Side-chain swaps in an antibody Fv against CmtR

The target is the HTH-type transcriptional regulator CmtR from Citricoccus: MLTIATRLDVMHRLGRAMADPTRSRILLSLLECPGYPAELARDLGLSRSNVSNHLTCLRDCGIVAVAPEGRRTRYAIADAHLTRALTALVEVTLAVDASAPCMDPGCSVPGCCDAAQAAS

The starting Fv, with heavy (HC) and light (LC) chains each numbered sequentially, is: VH: QVQLVQSGAEVKKPGSSVKVSCKASGYTGIAINMHWVRQAPGQGLEWMGIIYFISGRAYYNQRFKGRVTITADESTSTAYMELSSLRSEDTAVYYCARFYLLLKDFQYWGQGTLVTVSS VL: DIVMTQTPLSLSVTPGQPASISCRSSQSLVDKYGETFLHWYLQKPGQSPQLLIYKASLRASGVPDRFSGSGSGTDFTLKISRVEAEDVGVYYCMQSLQYPPTFGQGTKLEIK

Co-folded model of the target and the binder:
């Protein structure tokens, strides 16, 4: 059963997905063309099962869509608004102080307020 | 298939400017960036700069010190490179090229535009 | 800027013989995720550059398997196991780890 995610839920799902460096690199690849697990695995230097697990996570979150294509499985970003948002995100520049602590007491995201963020 | 088609060859006098266009087609998504690389006769490849289509923001190789302006029109997927105060040393073939974000390589190149600067 | 140094700058090879081109960078081309951003291009006479090898060792689509790339860190090699007439041109290595992307001086391959 498919439902329409709330605006807050969309933001939360995308944030959790992008927190993983491998999923972020998969999204960069899909931003420019649809992806196939074997080619993504080759380009990323990862096993096909590892890439497939990440793609399954992205699909289950509603971020990518999957379609069979002959004997291959084709993945693409599921929504054109998401494609445009991620394309704009690529152009963002952040000026950061790697030594500055995060002082938000409500922040529960692991690594969000970590002084070692620039090292990761 | 992605194709990058550049404007035709130009002959220019010293002190003038030239504007070369590069139209991208065949994308399944949105054109993201365009780079410019030049090659003087008998010489190697020299990166000139990049433009991002959505923001219109450009970044330049410092060697050109403000003589280059790179612009883009997102609606037509066309990038432009303008080189001002032309000198004979600016005689070169000017290429546009697409930089893939994940792989950081130039997989697609335009056909090149010869700009000849002579008095 | 990262300096890319190619050797030799010129290479004359009898058809069917192997060829080897070296590329050295002034600093490591490995990013924080362990990926290497060194690429090889061939510019045939009168043509635009074309990608041969990306990420040091991966062949681009349509590139024959007689081309291979190897190396890590700062030292990289392009090998052609059996040179053919169509391989004539100038070979460039390029780093894309940092802006500005920078190219080696080029290696001109000629058939003897």
């Amino acid at each position: 059963m498919l439902t329409i995610a709330t605006r807050l839920d969309v933001m939360h799902r995308l944030g959790r997905a992008m927190a993983d460096p491998t999923r972020s690199r998969i999204l960069l690849s899909l931003l420019e063309c649809p992806g196939y697990p074997a080619e993504l695995a080759r380009d990323l230097g990862l096993s096909r099962s590892n890439v497939s697990n990440h793609l399954t996570c992205l699909r289950d979150c509603g971020i990518v869509a999957v379609a069979p294509e002959g004997r291959r499985t084709r993945y693409a970003i599921a929504d054109a608004h998401l494609t445009r948002a991620l394309t704009a995100l690529v152009e963002v520049t952040l000026a950061v102080d790697a030594s500055a602590p995060c002082m938000d007491p409500g922040c529960s995201v692991p690594g969000c307020c970590d002084a070692a963020q620039a090292a990761s | 298939q992605v194709q990058l088609v550049q404007s035709g060859a130009e002959v220019k006098k010293p002190g003038s400017s030239v504007k070369v266009s590069c139209k991208a087609s065949g994308y399944t998504g949105i054109a993201i960036n365009m780079h410019w690389v030049r090659q003087a006769p008998g010489q190697g490849l020299e990166w000139m700069g990049i433009i991002y289509f959505i923001s219109g923001r450009a970044y330049y190789n410092q060697r050109f010190k403000g003589r280059v302006t790179i612009t883009a029109d997102e609606s037509t997927s066309t990038a432009y490179m303008e080189l001002s105060s032309l000198r004979s040393e600016d005689t070169a073939v000017y290429y546009c090229a697409r930089f893939y974000l994940l792989l950081k390589d130039f997989q697609y190149w335009g056909q090149g535009t010869l700009v000849t600067v002579s008095s | 800027d990262i300096v890319m140094t190619q050797t030799p700058l010129s290479l004359s090879v009898t058809p069917g013989q192997p060829a080897s081109i070296s590329c050295r960078s002034s600093q490591s081309l490995v990013d924080k995720y362990g990926e290497t951003f060194l690429h090889w291009y061939l510019q045939k006479p009168g043509q635009s550059p074309q990608l041969l090898i990306y990420k040091a060792s991966l062949r681009a689509s349509g590139v024959p398997d007689r081309f291979s790339g190897s190396g890590s860190g700062t030292d990289f090699t392009l090998k052609i196991s059996r040179v053919e007439a169509e391989d004539v041109g100038v070979y460039y290595c390029m780093q894309s780890l940092q802006y500005p992307p920078t190219f080696g001086q080029g290696t001109k391959l000629e058939i003897k």

All structures here are computed rather than measured, so every effect on binding is a prediction.

The first candidate carries HC Ile54Leu. The isoleucine rests against target Arg84, Thr87 and Ala88 and makes a backbone hydrogen bond to target Glu91. With the swap, the binder is predicted to hold the target about as firmly, so the starting design remains the parent, the best so far. Leucine keeps only the Thr87 and Ala88 contacts, a loss that seems tolerable.

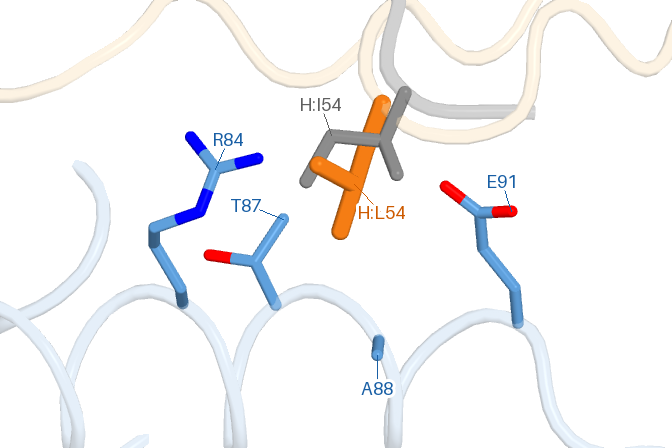
HC Ile54Leu beside target Arg84, Thr87, Ala88 and Glu91, with the old side chain gray, the new one orange and target residues blue. Each close-up shows one of several predicted models, with close polar atoms joined by dashes; the description keeps to bonds found in a majority of the models.

The next candidate pairs HC Leu102Trp with LC Tyr54Arg. The leucine touches target Arg25, Ser29 and Leu44, while the framework tyrosine hydrogen-bonds to target Arg42 and Asp43. The predicted effect on binding is unfavorable, and the parent stays. No reliable pose emerges. Tryptophan may be too bulky, or arginine may repel target Arg42.

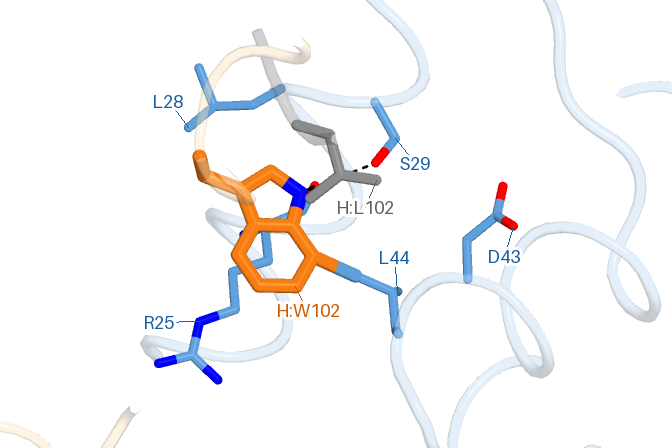
HC Leu102Trp among target Arg25, Ser29 and Leu44.

HC Ile30Trp comes with LC Lys55Tyr. The isoleucine grazes target Arg84 and Thr87; the lysine hydrogen-bonds to the backbone of target Asp43 and lies near the similarly charged target Arg25. Together the swaps strongly disfavor predicted binding and are dropped. The binder cannot be placed with confidence, so contacts offer no explanation.

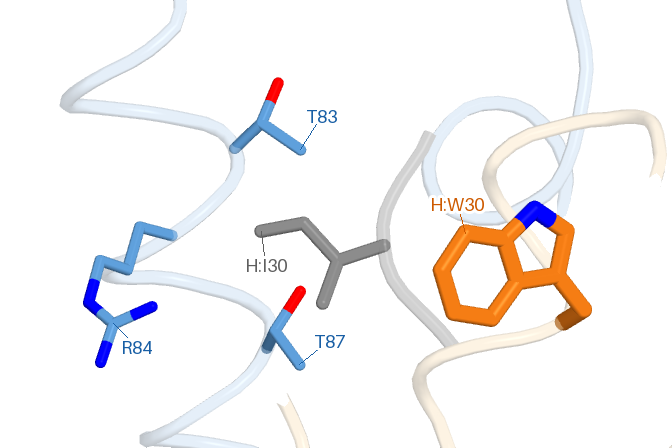
HC Ile30Trp, overlaid on the parent's pose, near target Thr83, Arg84 and Thr87.

HC Tyr100His changes a CDR-H3 ring that lies against target Glu32. With histidine, the binder is expected to grip more firmly, and this candidate becomes the parent. The Glu32 contact persists, while HC Leu101 gains target Leu31 and HC Leu102 loses target Ser29. A smaller polar ring may suit the acidic neighbor and let the loop settle differently.

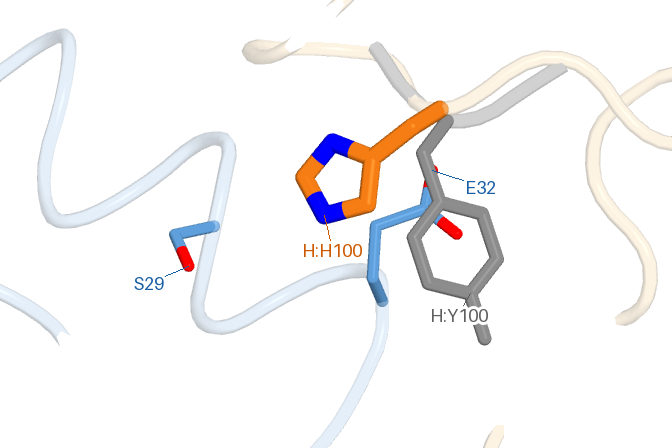
HC Tyr100His near target Ser29 and Glu32, with the earlier binder overlaid on the candidate's pose.

LC Lys32Arg and LC Leu58Trp replace a lysine with no lasting target contact and a leucine that leans on target Arg42. Their computed effect on binding is unfavorable, and neither is kept. The arginine finds no steady partner, tryptophan still meets Arg42, and the pose shifts, perhaps to accommodate the larger ring.

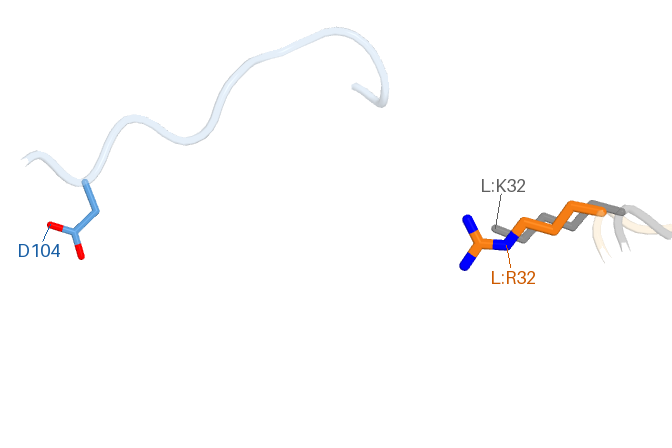
LC Lys32Arg with target Asp104.

HC Thr28Glu is combined with LC Lys32Ser. The threonine brushes target Glu32, Cys33 and Pro34, and the lysine has no stable partner. The pair is roughly neutral for modeled binding, so the parent stands. Glutamate packs against Pro34 and forms a salt bridge with target Arg74, while serine stays free. The new bridge may only just repay the cost of stripping water from its charges.

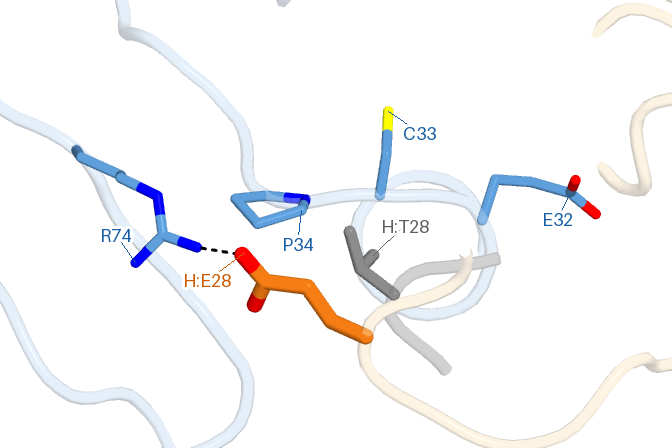
HC Thr28Glu beside target Glu32, Cys33, Pro34 and Arg74.

HC Phe53Ser and LC Glu35Asp alter a ring that skims target Glu91 and a glutamate that both packs against and forms a salt bridge with target Arg25. With both, the predicted hold is about as firm, and the parent is unchanged. The pose shifts, serine still skims Glu91, and aspartate keeps the bridge without the packing. The ring appears to contribute little.

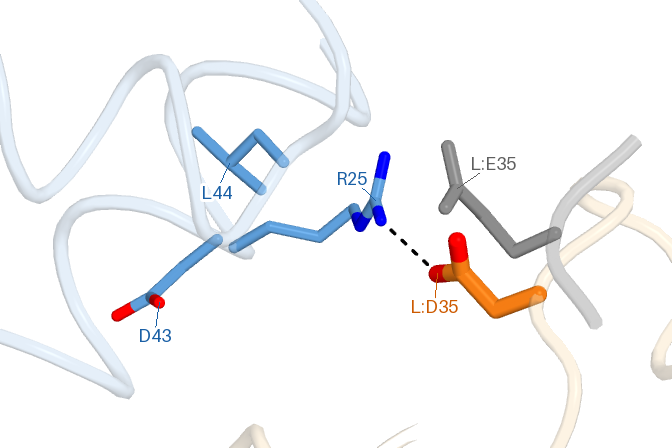
LC Glu35Asp near target Arg25, Asp43 and Leu44.

LC Tyr54Asp replaces the framework tyrosine, which in this parent hydrogen-bonds to target Asp43. The predicted effect on binding is unfavorable, so tyrosine stays. Aspartate makes no persistent contact. It is probably too short to reach, and its charge is a poor match for Asp43.

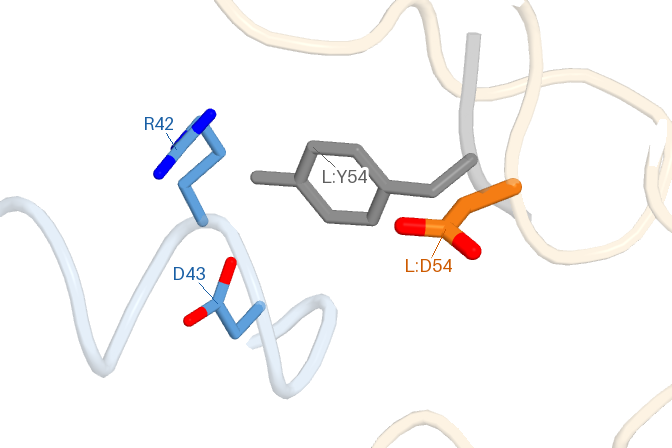
LC Tyr54Asp with target Arg42 and Asp43.

LC Glu35Met and LC Phe37Tyr both lie in CDR-L1, where the glutamate pairs with target Arg25 and the phenylalanine has no regular contact. These swaps favor modeled binding, and both enter the parent. Methionine packs against Arg25, and tyrosine touches it lightly. LC Lys55 now rests on target Asp43 and no longer sits close to Arg25. Nonpolar packing and reduced repulsion may outweigh the lost salt bridge, though this candidate cannot divide the credit.

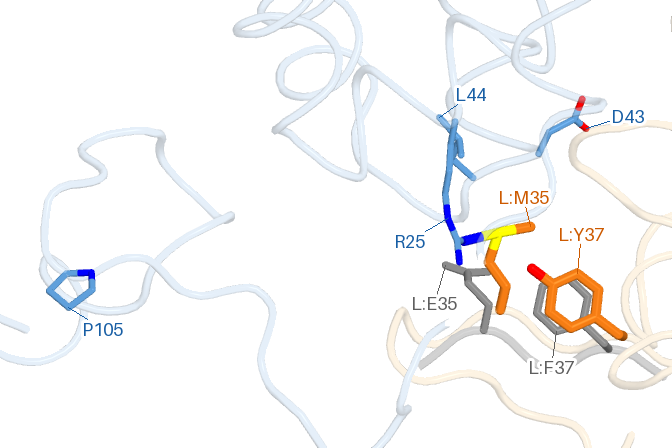
LC Glu35Met and LC Phe37Tyr near target Arg25, Asp43, Leu44 and Pro105.

HC Ile32Leu is paired with LC Tyr54Val. The isoleucine sits against target Leu31 and Thr87, and the tyrosine hydrogen-bonds to target Arg42 and Asp43. With these swaps, the binder is predicted to hold far less firmly, and both are discarded. Leucine only grazes target Thr87 and Glu91, valine makes no steady contact, and LC Lys55 loses its packing on Asp43. Loosening two patches at once may explain the size of the drop.

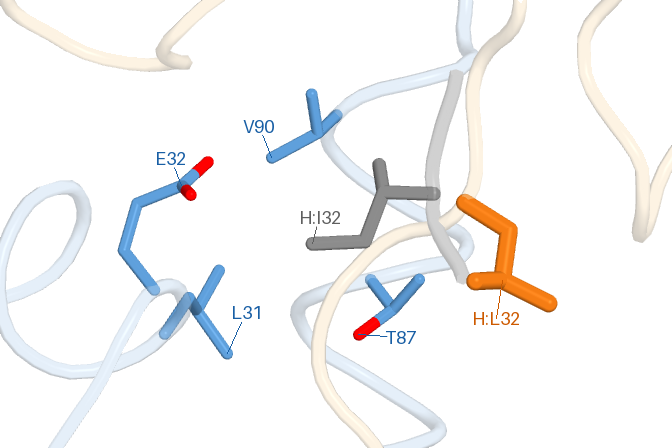
HC Ile32Leu among target Leu31, Glu32, Thr87 and Val90.

HC His100Tyr restores tyrosine where histidine lies against target Glu32. The computed effect on binding is unfavorable, and histidine stays. Tyrosine still meets Glu32, but HC Ser55 loses packing on target Glu91, HC Tyr59 its hydrogen bond to target Thr93, and HC Leu101 its contact with target Leu28. This position seems to influence how the wider heavy-chain surface is seated.

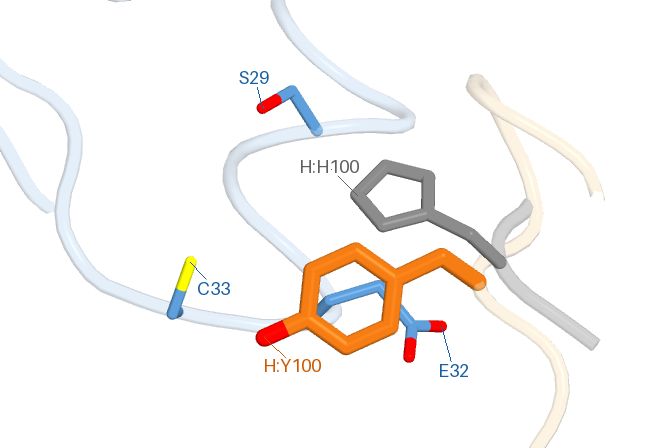
HC His100Tyr beside target Ser29, Glu32 and Cys33.

HC Ile32Met changes only the CDR-H1 residue that contacts target Leu31 and Thr87. It has little influence on predicted binding and is not adopted. Methionine lies against target Glu32 instead, and LC Lys55 loses its packing on target Asp43. The flexible side chain apparently trades one set of contacts for another of similar worth.

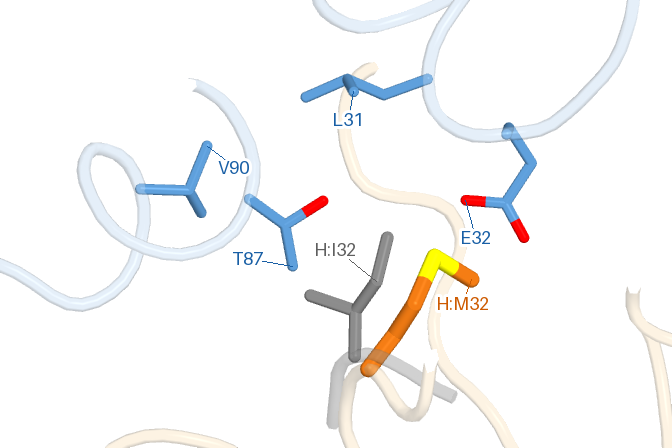
HC Ile32Met among target Leu31, Glu32, Thr87 and Val90.

HC Phe53Tyr and LC Tyr37Phe exchange rings that lightly touch target Glu91 and Arg25, respectively. With both, the expected hold is about the same, and the parent remains. The new tyrosine still skims Glu91, the phenylalanine has no lasting contact, and LC Lys55 again stops packing on target Asp43. This hints that LC Met35 matters more than LC Tyr37, although the accompanying HC swap leaves some doubt.

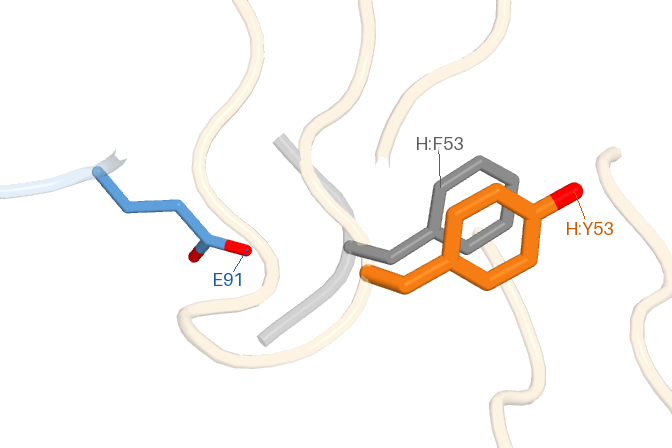
HC Phe53Tyr with target Glu91.

HC Phe99Met replaces a CDR-H3 ring in marginal contact with target Glu32. Its predicted effect on binding is favorable, and the candidate becomes the parent. Methionine touches Glu32 just as faintly, so the contacts do not explain the gain.

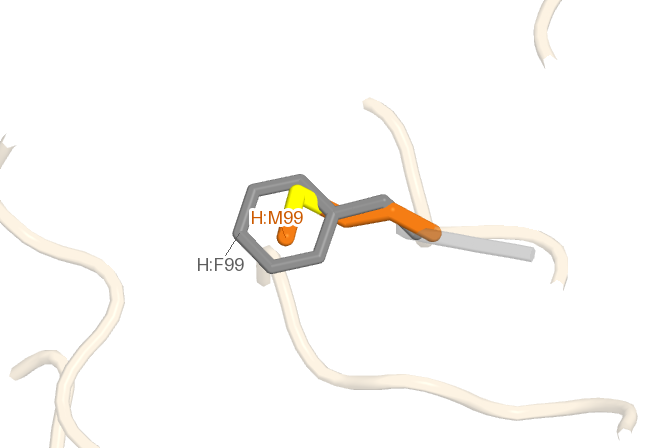
HC Phe99Met, with no target residue near enough to draw.

HC Ile30Tyr accompanies LC Tyr54Arg. The isoleucine rests on target Arg84, and the tyrosine hydrogen-bonds to target Arg42 and Asp43. The combination disfavors modeled binding and is set aside. HC Tyr30 spreads across target Thr83, Arg84 and Thr87, and LC Leu58 gains target Asp43, but LC Arg54 finds no stable partner. The added packing probably fails to make up for the lost hydrogen bonds.

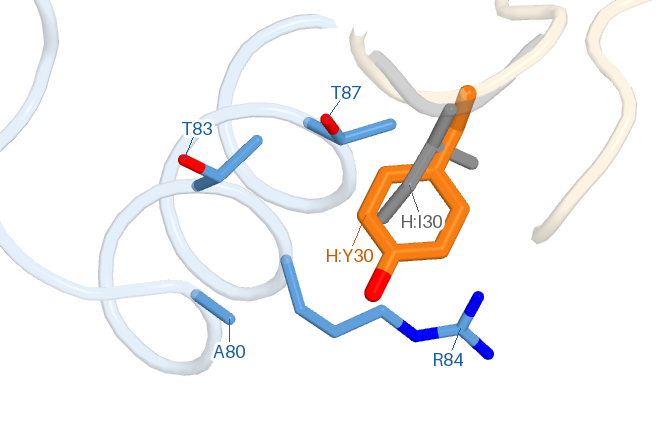
HC Ile30Tyr beside target Ala80, Thr83, Arg84 and Thr87.

The best design overall carries HC Phe99Met, HC Tyr100His, LC Glu35Met and LC Phe37Tyr. It is predicted to bind far better than the start, with moderate confidence in the modeled interface.

Its sequence is: VH: QVQLVQSGAEVKKPGSSVKVSCKASGYTGIAINMHWVRQAPGQGLEWMGIIYFISGRAYYNQRFKGRVTITADESTSTAYMELSSLRSEDTAVYYCARMHLLLKDFQYWGQGTLVTVSS VL: DIVMTQTPLSLSVTPGQPASISCRSSQSLVDKYGMTYLHWYLQKPGQSPQLLIYKASLRASGVPDRFSGSGSGTDFTLKISRVEAEDVGVYYCMQSLQYPPTFGQGTKLEIK

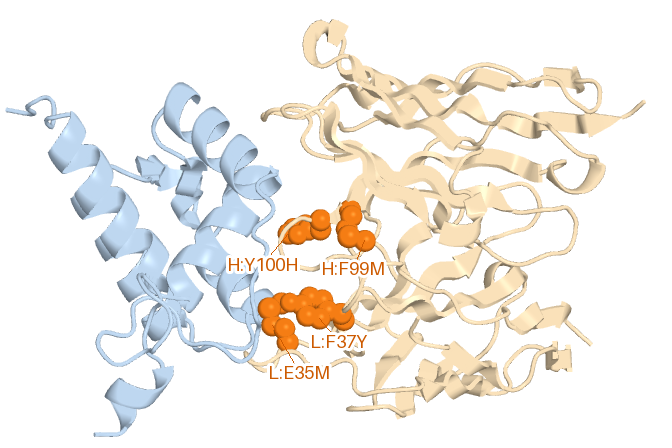
The final complex, with the target pale blue, the binder pale orange and side chains that differ from the start as orange spheres.

The predictions favor a binder that lays aliphatic side chains on the target's helices and surrounds them with polar anchors. HC Ile30, Ile32 and Ile54 cover target Leu31, Arg84, Thr87 and Ala88, while HC Leu101, Leu102 and Leu103 meet target Leu31, Arg25, Leu44 and Asp43. HC Ser55 and Tyr59 hydrogen-bond to target Glu91 and Thr93, and HC Glu74 and Arg98 form salt bridges with target Arg84 and Glu32, though no swap tests these four anchors.

Near target Glu32, the models prefer HC His100 to tyrosine and HC Met99 to phenylalanine. At target Arg25, they favor packing by LC Met35, introduced together with LC Tyr37, over a salt bridge. At target Arg42 and Asp43, they favor the reach and hydroxyl of LC Tyr54, since every candidate that replaces it fares worse. Large aromatics at HC positions 30 and 102 or LC positions 55 and 58 also look best avoided, although each appears only alongside another swap.